The target was nucleoside triphosphate hydrolase.

Target sequence: MKNVIILNGAPGIGKDTIAEIISRKWEYKNLSFKQPMFAIARAVLGSADFARFTARYHDRKHKEVKCDFLGDRSPREFMIHISENFVKPTLGKNQFGKLLCDSALTSPFNCIVSDGGFDEEVEHVAAHEALNVFVVRLHRDSMTFEGDSRKHIRRPDLICDTYHELDFDMTTGEPEDDAQKILDMVSDVALKL

Starting binder sequence: MLTKEEFKEIFEKLSKFADEYIENLKGLSPKTREFELKIAIGFFVAMLKWMRKQYEKSMKKIS

Predicted starting complex, target first:
């Protein structure tokens, strides 16, 4: 039985740092709901412009700045264009969740995901009994989802022996400790089963 | 992994989408049209590579 931990928190809360620590120290495979969109972006842009795009997409100062190499779109606008005008009309709204589920099932490792943000994303992973899924909603008093399309995932209708939703309060300046505590929390639930 | 039915459905949706997308390009300036076509080609290439990878997974599981 493989564990899938989906970190679900506001932009800037530290979820990528937690995922990196867990991946490195406990050999979790780092997966992403958005990986297919990045693959499309690479195919369109080529490797050099994709590197430029990726750097700007992950930088708050540049993510909203229009670029000529993106067809006069910001990095955010470019990803929205791919998602809304290509992926959704052809693959549907929850296909990224299906792709992530397939990746988790074929991985020899437990999986950590840092980009959870939509209720639809968990439908496929929650339906598959071969995966122990833990959505960990991250909290910090100063952090909200304002201005972001994502939210805390809430699917109480899906909760079962293999799908759980947990809440964790982040500690300022203690990412190694938080990563350990998150794993301890997940492990305690997994052992109870 | 994709079933045979899912492959067929995705291919049909991609074909219909391609026809509609090309038609929508007619209203754009030449520069904009060229860029939007590049995006569409990149998307289809990415989709073909993904579908091939799903097929190869199926063949390895069988063999």
């Amino acid at each position: 039985m493989k564990n899938v931990i989906i970190l679900n928190g506001a932009p800037g809360i530290g979820k990528d740092t937690i995922a990196e620590i867990i991946s490195r120290k406990w050999e979790y495979k780092n997966l992403s709901f958005k990986q297919p969109m990045f693959a499309i972006a690479r195919a369109v842009l080529g490797s050099a412009d994709f590197a430029r795009f990726t750097a700007r997409y992950h930088d708050r100062k540049h993510k909203e700045v229009k670029c000529d190499f993106l067809g006069d779109r910001s990095p955010r606008e470019f990803m929205i264009h791919i998602s809304e005008n290509f992926v959704k009309p052809t693959l549907g709204k929850n296909q990224f969740g299906k792709l992530l589920c397939d990746s988790a099932l074929t991985s020899p490792f437990n999986c950590i995901v840092s980009d959870g943000g939509f209720d639809e994303e968990v439908e496929h992973v929650a339906a598959h009994e071969a995966l122990n899924v833990f959505v960990v909603r991250l909290h910090r008093d100063s952090m909200t989802f304002e201005g972001d399309s994502r939210k805390h995932i809430r699917r109480p209708d899906l909760i079962c022996d293999t799908y759980h939703e947990l809440d964790f309060d982040m500690t300022t300046g203690e990412p190694e400790d938080d990563a350990q505590k998150i794993l301890d929390m997940v492990s305690d639930v997994a052992l109870k089963l | 992994m994709l079933t045979k039915e899912e492959f067929k459905e995705i291919f049909e949706k991609l074909s219909k989408f391609a026809d509609e997308y090309i038609e929508n390009l007619k209203g754009l300036s030449p520069k904009t049209r060229e860029f939007e076509l590049k995006i569409a080609i990149g998307f289809f290439v990415a989709m073909l590579k993904w579908m091939r990878k799903q097929y190869e997974k199926s063949m390895k599981k069988i063999s």

All structures and effects on binding described here came from computational prediction, not from experiments.

The first mutant combined L14I, F17A, F35N and I39L, and was predicted to bind far worse than the starting template. Binder Leu14 and Phe17 had rested on target Thr90, with Phe17 also reaching Asn85 and Phe86. Binder Phe35 had covered the target's Phe69–Gly71 loop, and Ile39 had met its Val44, Phe78 and Phe86. The mutant could not be placed reliably. Losing two aromatic rings was a plausible cause, though no single mutation could be blamed.

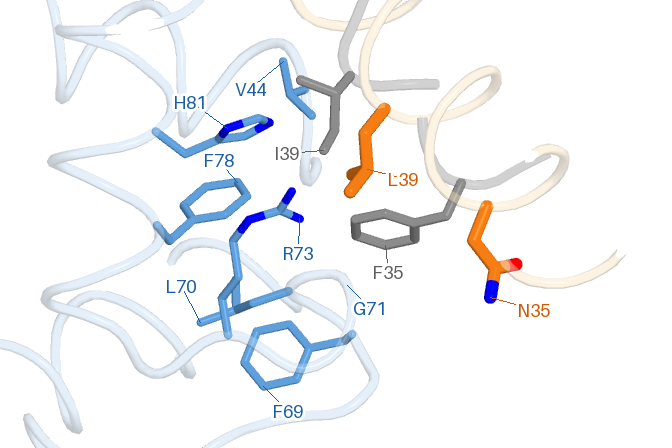
Binder mutations I39L and F35N near target Val44, Phe69, Leu70 and Phe78, with old side chains gray, new ones orange and target residues blue. These views use one predicted model apiece and draw its polar contacts as dashes; the text goes by what most predictions agree on, which may be fewer bonds.

K38R was predicted to be neutral, so the template stayed. Lysine and arginine, both long and positively charged, only grazed target Val44 from the binder's second helix.

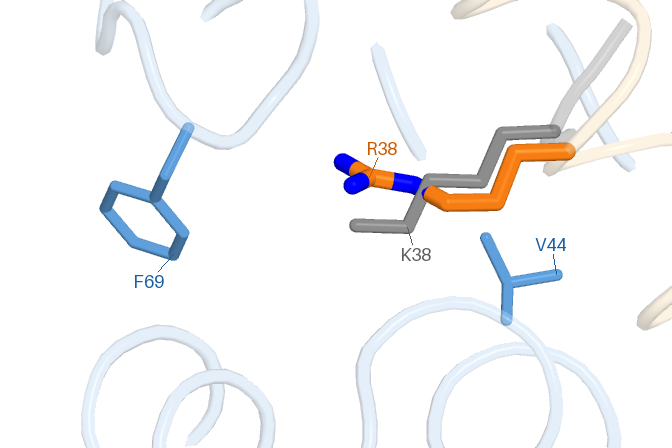
K38R beside target Val44 and Phe69.

For E6Q with G42V, the predicted effect was negative. Binder Glu6 had formed a salt bridge with target Lys98, while Gly42 lay just against target Ala43 and Val44. No dependable binding mode emerged. Glutamine removed a charge, and valine may have crowded a spot where the two helices passed closely.

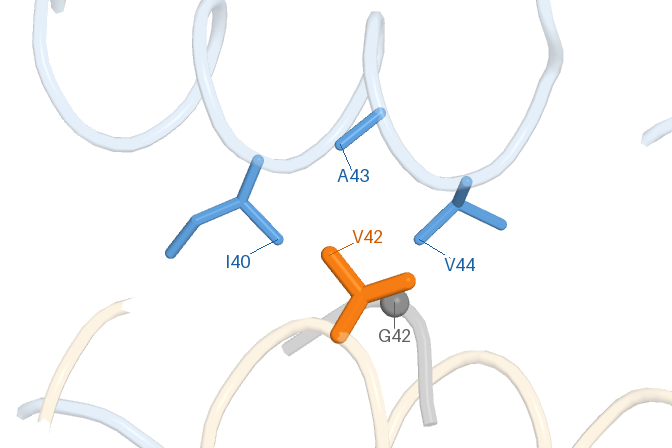
G42V facing target Ile40, Ala43 and Val44.

E6R left predicted binding about the same and was not kept. The binder traded its salt bridge for a hydrogen bond to the backbone of target Leu91, while bringing a positive charge close to target Lys98. The bridge therefore seemed dispensable, which pointed to G42V as the likelier problem in the previous mutant.

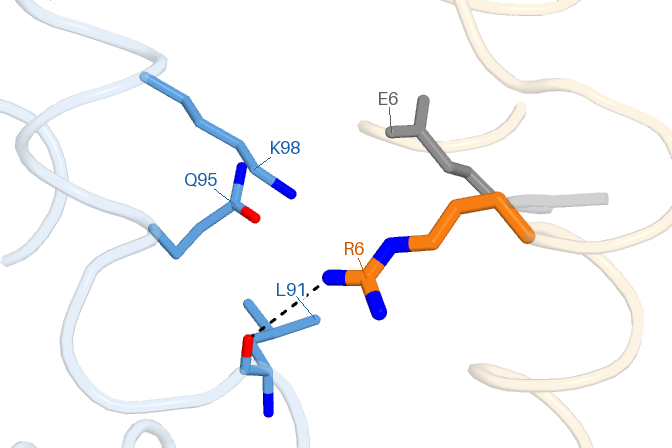
E6R near target Leu91, Gln95 and Lys98.

Together, Y21H and E36W were predicted to be very harmful. Binder Tyr21 had leaned on target Phe86, and Glu36 had made both a salt bridge to target Arg73 and a hydrogen bond to His81. The modelled complex became uncertain. Histidine offered a smaller, more polar ring, and bulky tryptophan could not replace a carboxylate, so either might have contributed.

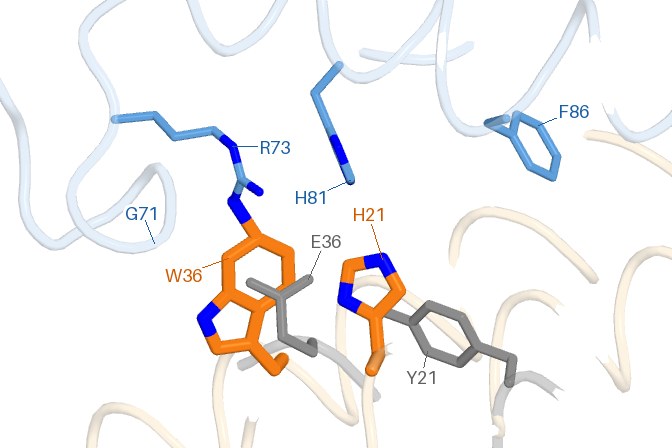
E36W and Y21H with target Arg73, His81 and Phe86.

I10M was predicted to be harmless but brought no gain, and the template was unchanged. Methionine sat against target Leu91 as isoleucine had, a like-for-like hydrophobic exchange in the binder's first helix. Binder Phe17 also picked up a contact with target Pro89, without evident benefit.

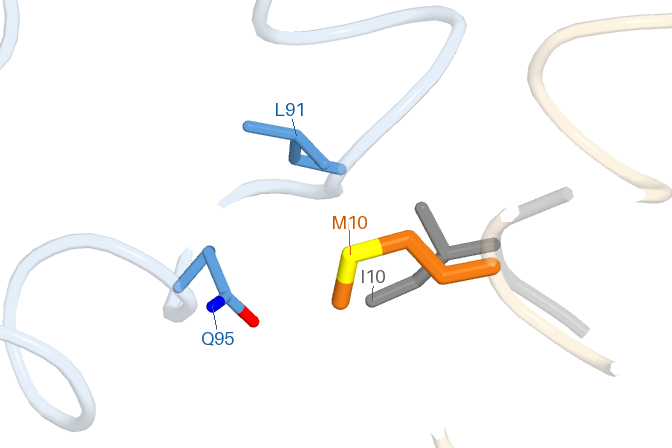
I10M beside target Leu91 and Gln95.

A mutant carrying K13L, F17Y, Y21F and F35I was expected to reduce affinity. In the template, binder Lys13, Phe17 and Tyr21 lined the target helix bearing Phe86 and Thr90, and Phe35 covered the loop around target Leu70. The mutant's position on the target was unresolved. A hydroxyl added at 17 or the ring lost at 35 could have spoiled the fit, but the effects were not separable.

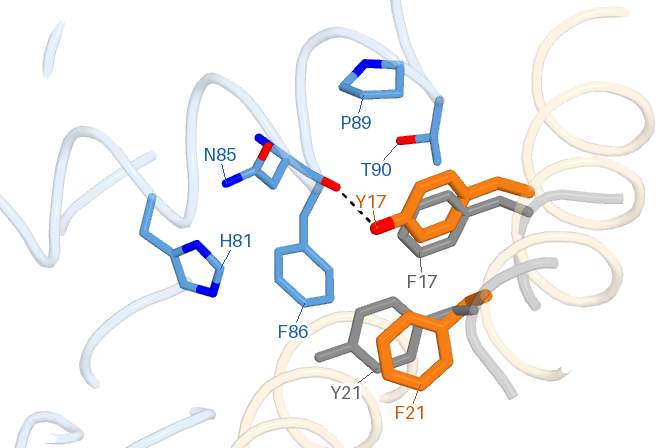
F17Y and Y21F along target Asn85, Phe86, Pro89 and Thr90.

A46V was predicted to bind better and became the template. Alanine in the binder's second helix had touched only target Ile40, whereas valine reached Ala39 as well. Binder Phe35 also gained a contact with target Phe78. The two extra methyl groups probably filled spare room on a hydrophobic surface.

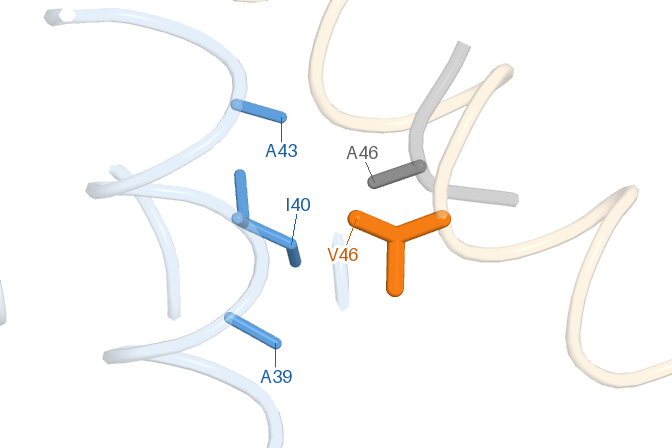
A46V against target Ala39, Ile40 and Ala43.

The predicted effect of L2E, E6Y, L14H and W50Y was strongly negative. Binder Leu2 had lain against target Lys98, which Glu6 only brushed in this template, while Leu14 met target Thr90 and Trp50 met Leu99. No trustworthy complex was obtained. A polar histidine at 14 and a smaller ring at 50 may have weakened the hydrophobic packing.

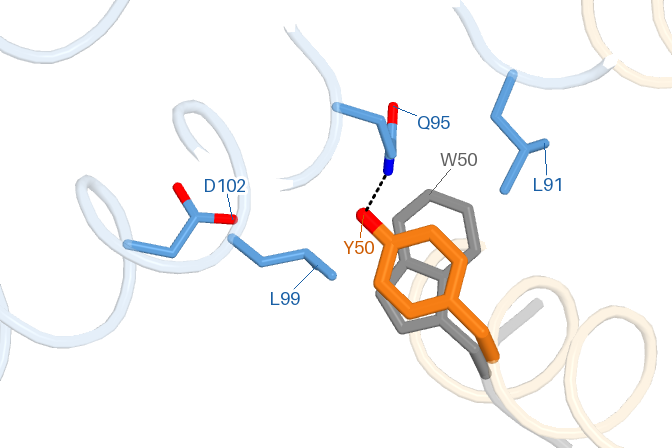
W50Y near target Leu91, Gln95, Leu99 and Asp102.

On its own, E36I was predicted to be highly deleterious. Isoleucine could make neither the salt bridge to target Arg73 nor the hydrogen bond to His81, and the binder no longer had a well-defined placement. Along with the tryptophan-containing mutant, this suggested that the site needed the glutamate's charge and hydrogen bonding.

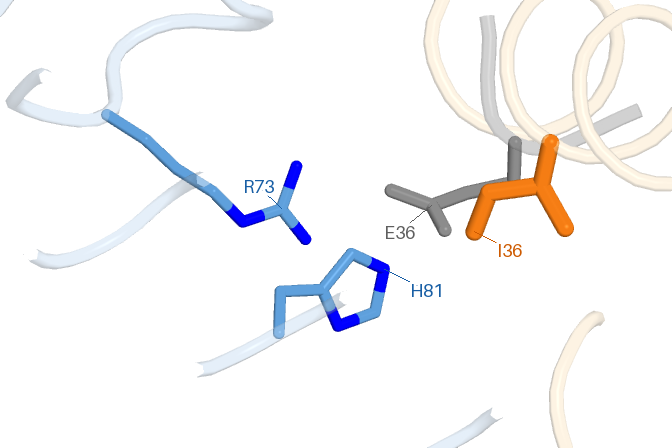
E36I, laid onto the template's pose, with target Arg73 and His81.

F17I plus Q54K was predicted to bind worse. At binder position 17, isoleucine kept target Thr90 and reached Pro89 but lost Asn85 and Phe86. At 54, a hydrogen bond to target Asp102 became a salt bridge, and binder Ile39 newly touched target His81. Losing the ring's contact with Phe86 may have outweighed these gains, although neither mutation was tried alone.

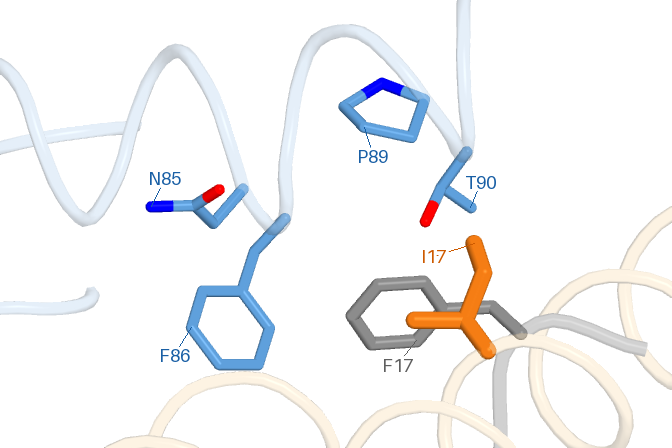
F17I with target Asn85, Phe86, Pro89 and Thr90.

A40L was expected to enhance affinity and was carried forward. The binder's alanine had scarcely reached target Phe86, while the longer leucine settled against the ring. That added hydrophobic contact apparently mattered more than the accompanying loss of contact between binder Lys13 and target Thr90.

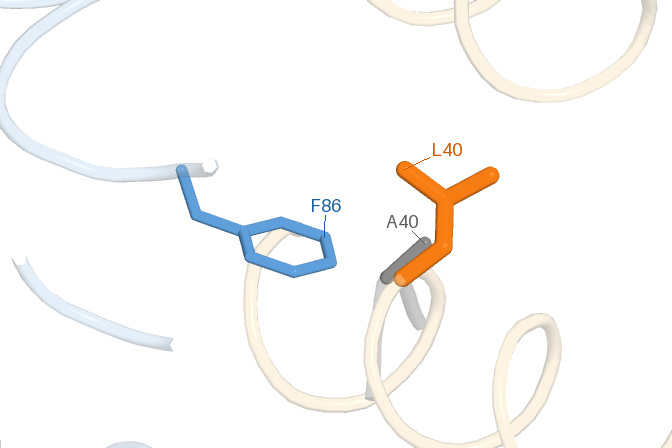
A40L next to target Phe86.

The pair L2M and I39V was predicted to be beneficial, giving a new template. Binder Leu2 had only skimmed target Lys98, and methionine made no lasting contact. Val39 retained target Val44 and Phe86 but gave up Phe78. Binder Ile10 also lost target Leu91, and binder Phe35 lost target Phe69. These reduced contacts did not explain the improvement.

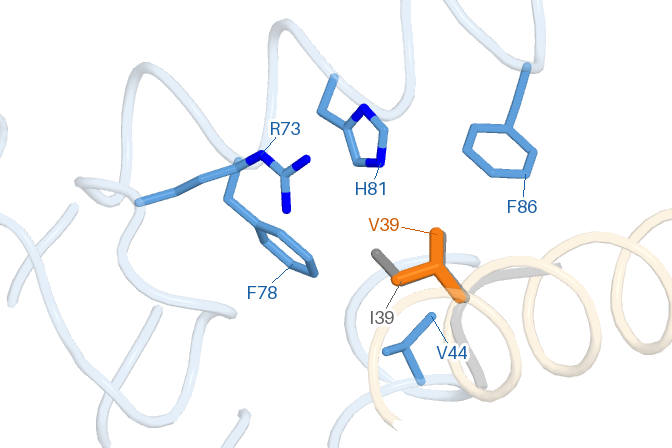
I39V among target Val44, Phe78, His81 and Phe86.

I10T made no appreciable difference to predicted binding and was set aside. Binder Ile10 no longer had a consistent partner, and threonine only grazed target Leu91. The position seemed peripheral enough to accept a small polar side chain.

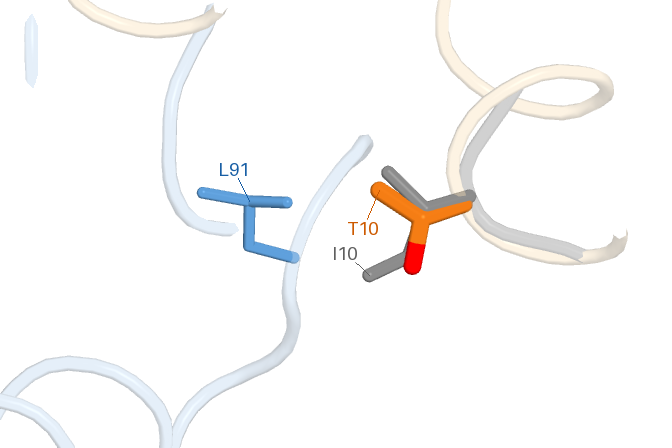
I10T near target Leu91.

Y21F with L40A was predicted to be neutral, leaving the template in place. Binder Phe21 met target Phe86 just as tyrosine had, suggesting that the hydroxyl was unnecessary. Ala40 largely withdrew from that ring, and binder Lys57 gained a salt bridge to target Asp102. Other changes may have offset the loss of leucine, or its advantage may have depended on the template.

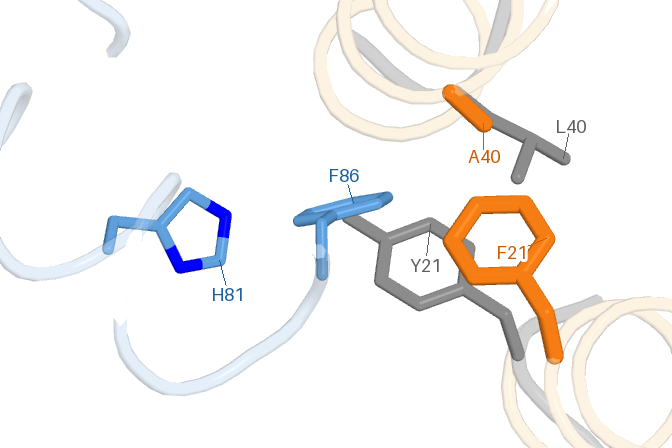
Y21F and L40A with target His81 and Phe86.

With F35A, the binder was predicted to bind far worse. Its Phe35 had spanned target Leu70, Gly71 and Phe78, and alanine held none of them. This single mutation implicated the large ring as an anchor, consistent with the poor predictions for the mutants containing asparagine or isoleucine there.

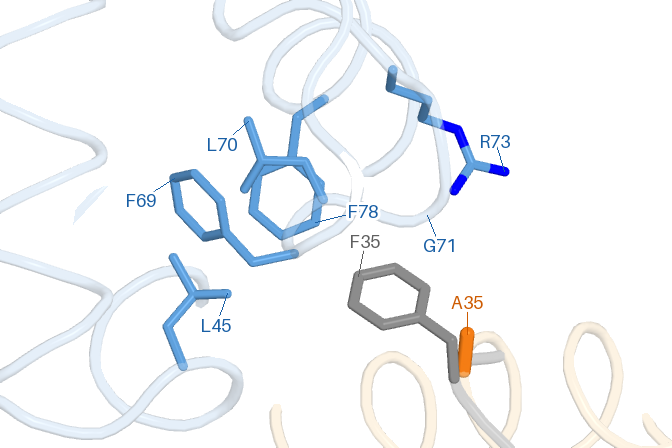
F35A facing target Phe69, Leu70, Gly71 and Phe78.

I41R was predicted to be helpful and joined the template. Neither side chain made steady contact with the target. Elsewhere, binder Trp50 gained target Gln95 and Gln54 formed a hydrogen bond to target Asp102, while binder Phe17 lost target Asn85. Any benefit was presumably indirect, perhaps because a charged, helix-favoring residue suited this position outside the interface.

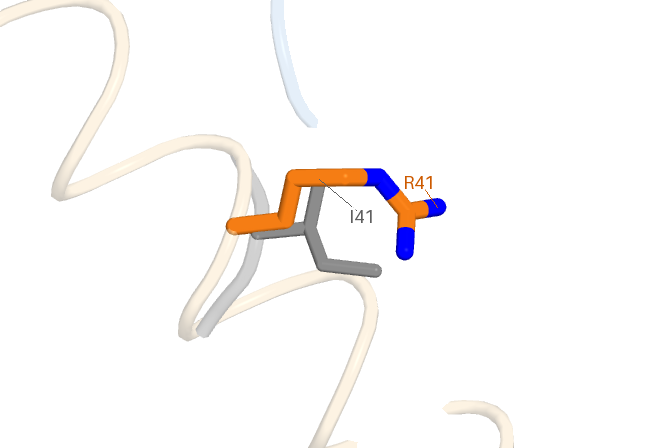
I41R, with no target residue close enough to be drawn.

For I10T, E56L, S58Y and M59L together, the predicted effect was positive, and all four were kept. Binder position 10 brushed target Leu91 both before and after, and the other three, late in the second helix, stayed clear of the target. The contacts offered no explanation. Since I10T had been neutral in an earlier template, the C-terminal mutations were the likelier source, possibly through the binder's own fold.

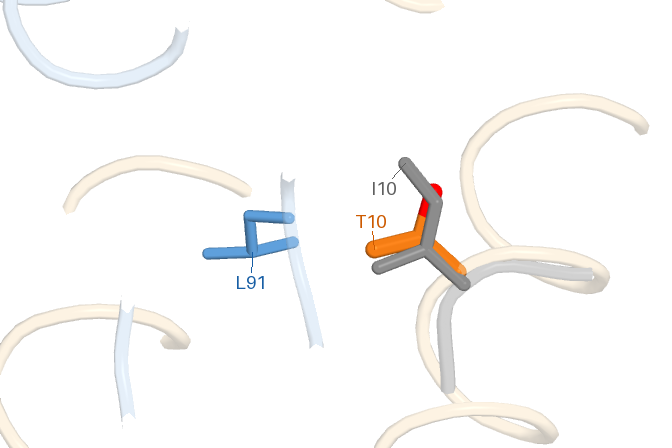
I10T beside target Leu91.

This mutant was the best overall and was predicted to bind far better than the starting design, with a confidently modelled interface. It carried L2M, I10T, I39V, A40L, I41R, A46V, E56L, S58Y and M59L.

Final binder sequence: MMTKEEFKETFEKLSKFADEYIENLKGLSPKTREFELKVLRGFFVVMLKWMRKQYLKYLKKIS

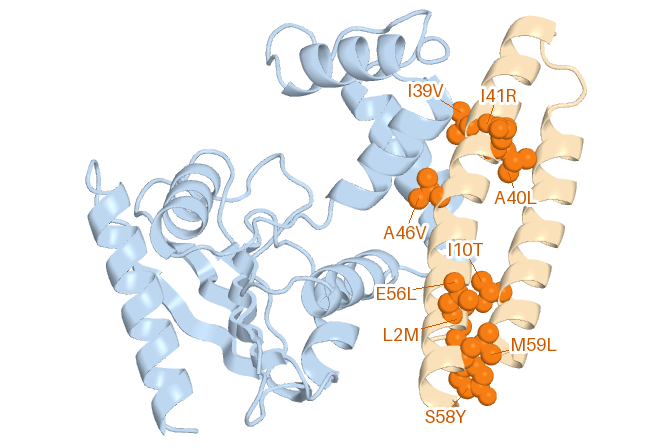
The final complex, with the target pale blue, the binder pale orange and side chains that differ from the start as orange spheres.

The predictions favored a broad hydrophobic face with polar contacts at its ends. The clearest preferences were for a large aromatic at binder position 35, over target Leu70, Gly71 and Phe78, and for glutamate at 36, paired with target Arg73 and His81. Target Phe86 was best surrounded by nonpolar binder side chains: Phe17, tyrosine or phenylalanine at 21, Val39, Phe43 and, less certainly, Leu40. Valine was preferred to alanine at 46, against target Ala39 and Ile40.

Binder Leu14, Met47 and Trp50 extended this face across target Thr90, Leu91 and Leu99, while binder Lys53, Gln54 and Lys57 engaged target Asp102 and binder Lys31 paired with target Asp68. None of these was tested alone. Binder positions 6, 10 and 38 tolerated substitution, and some predicted gains arose away from the interface. The models argued most firmly against shrinking Phe35 or making Glu36 hydrophobic, and more tentatively against removing the ring at 17 or adding bulk at Gly42.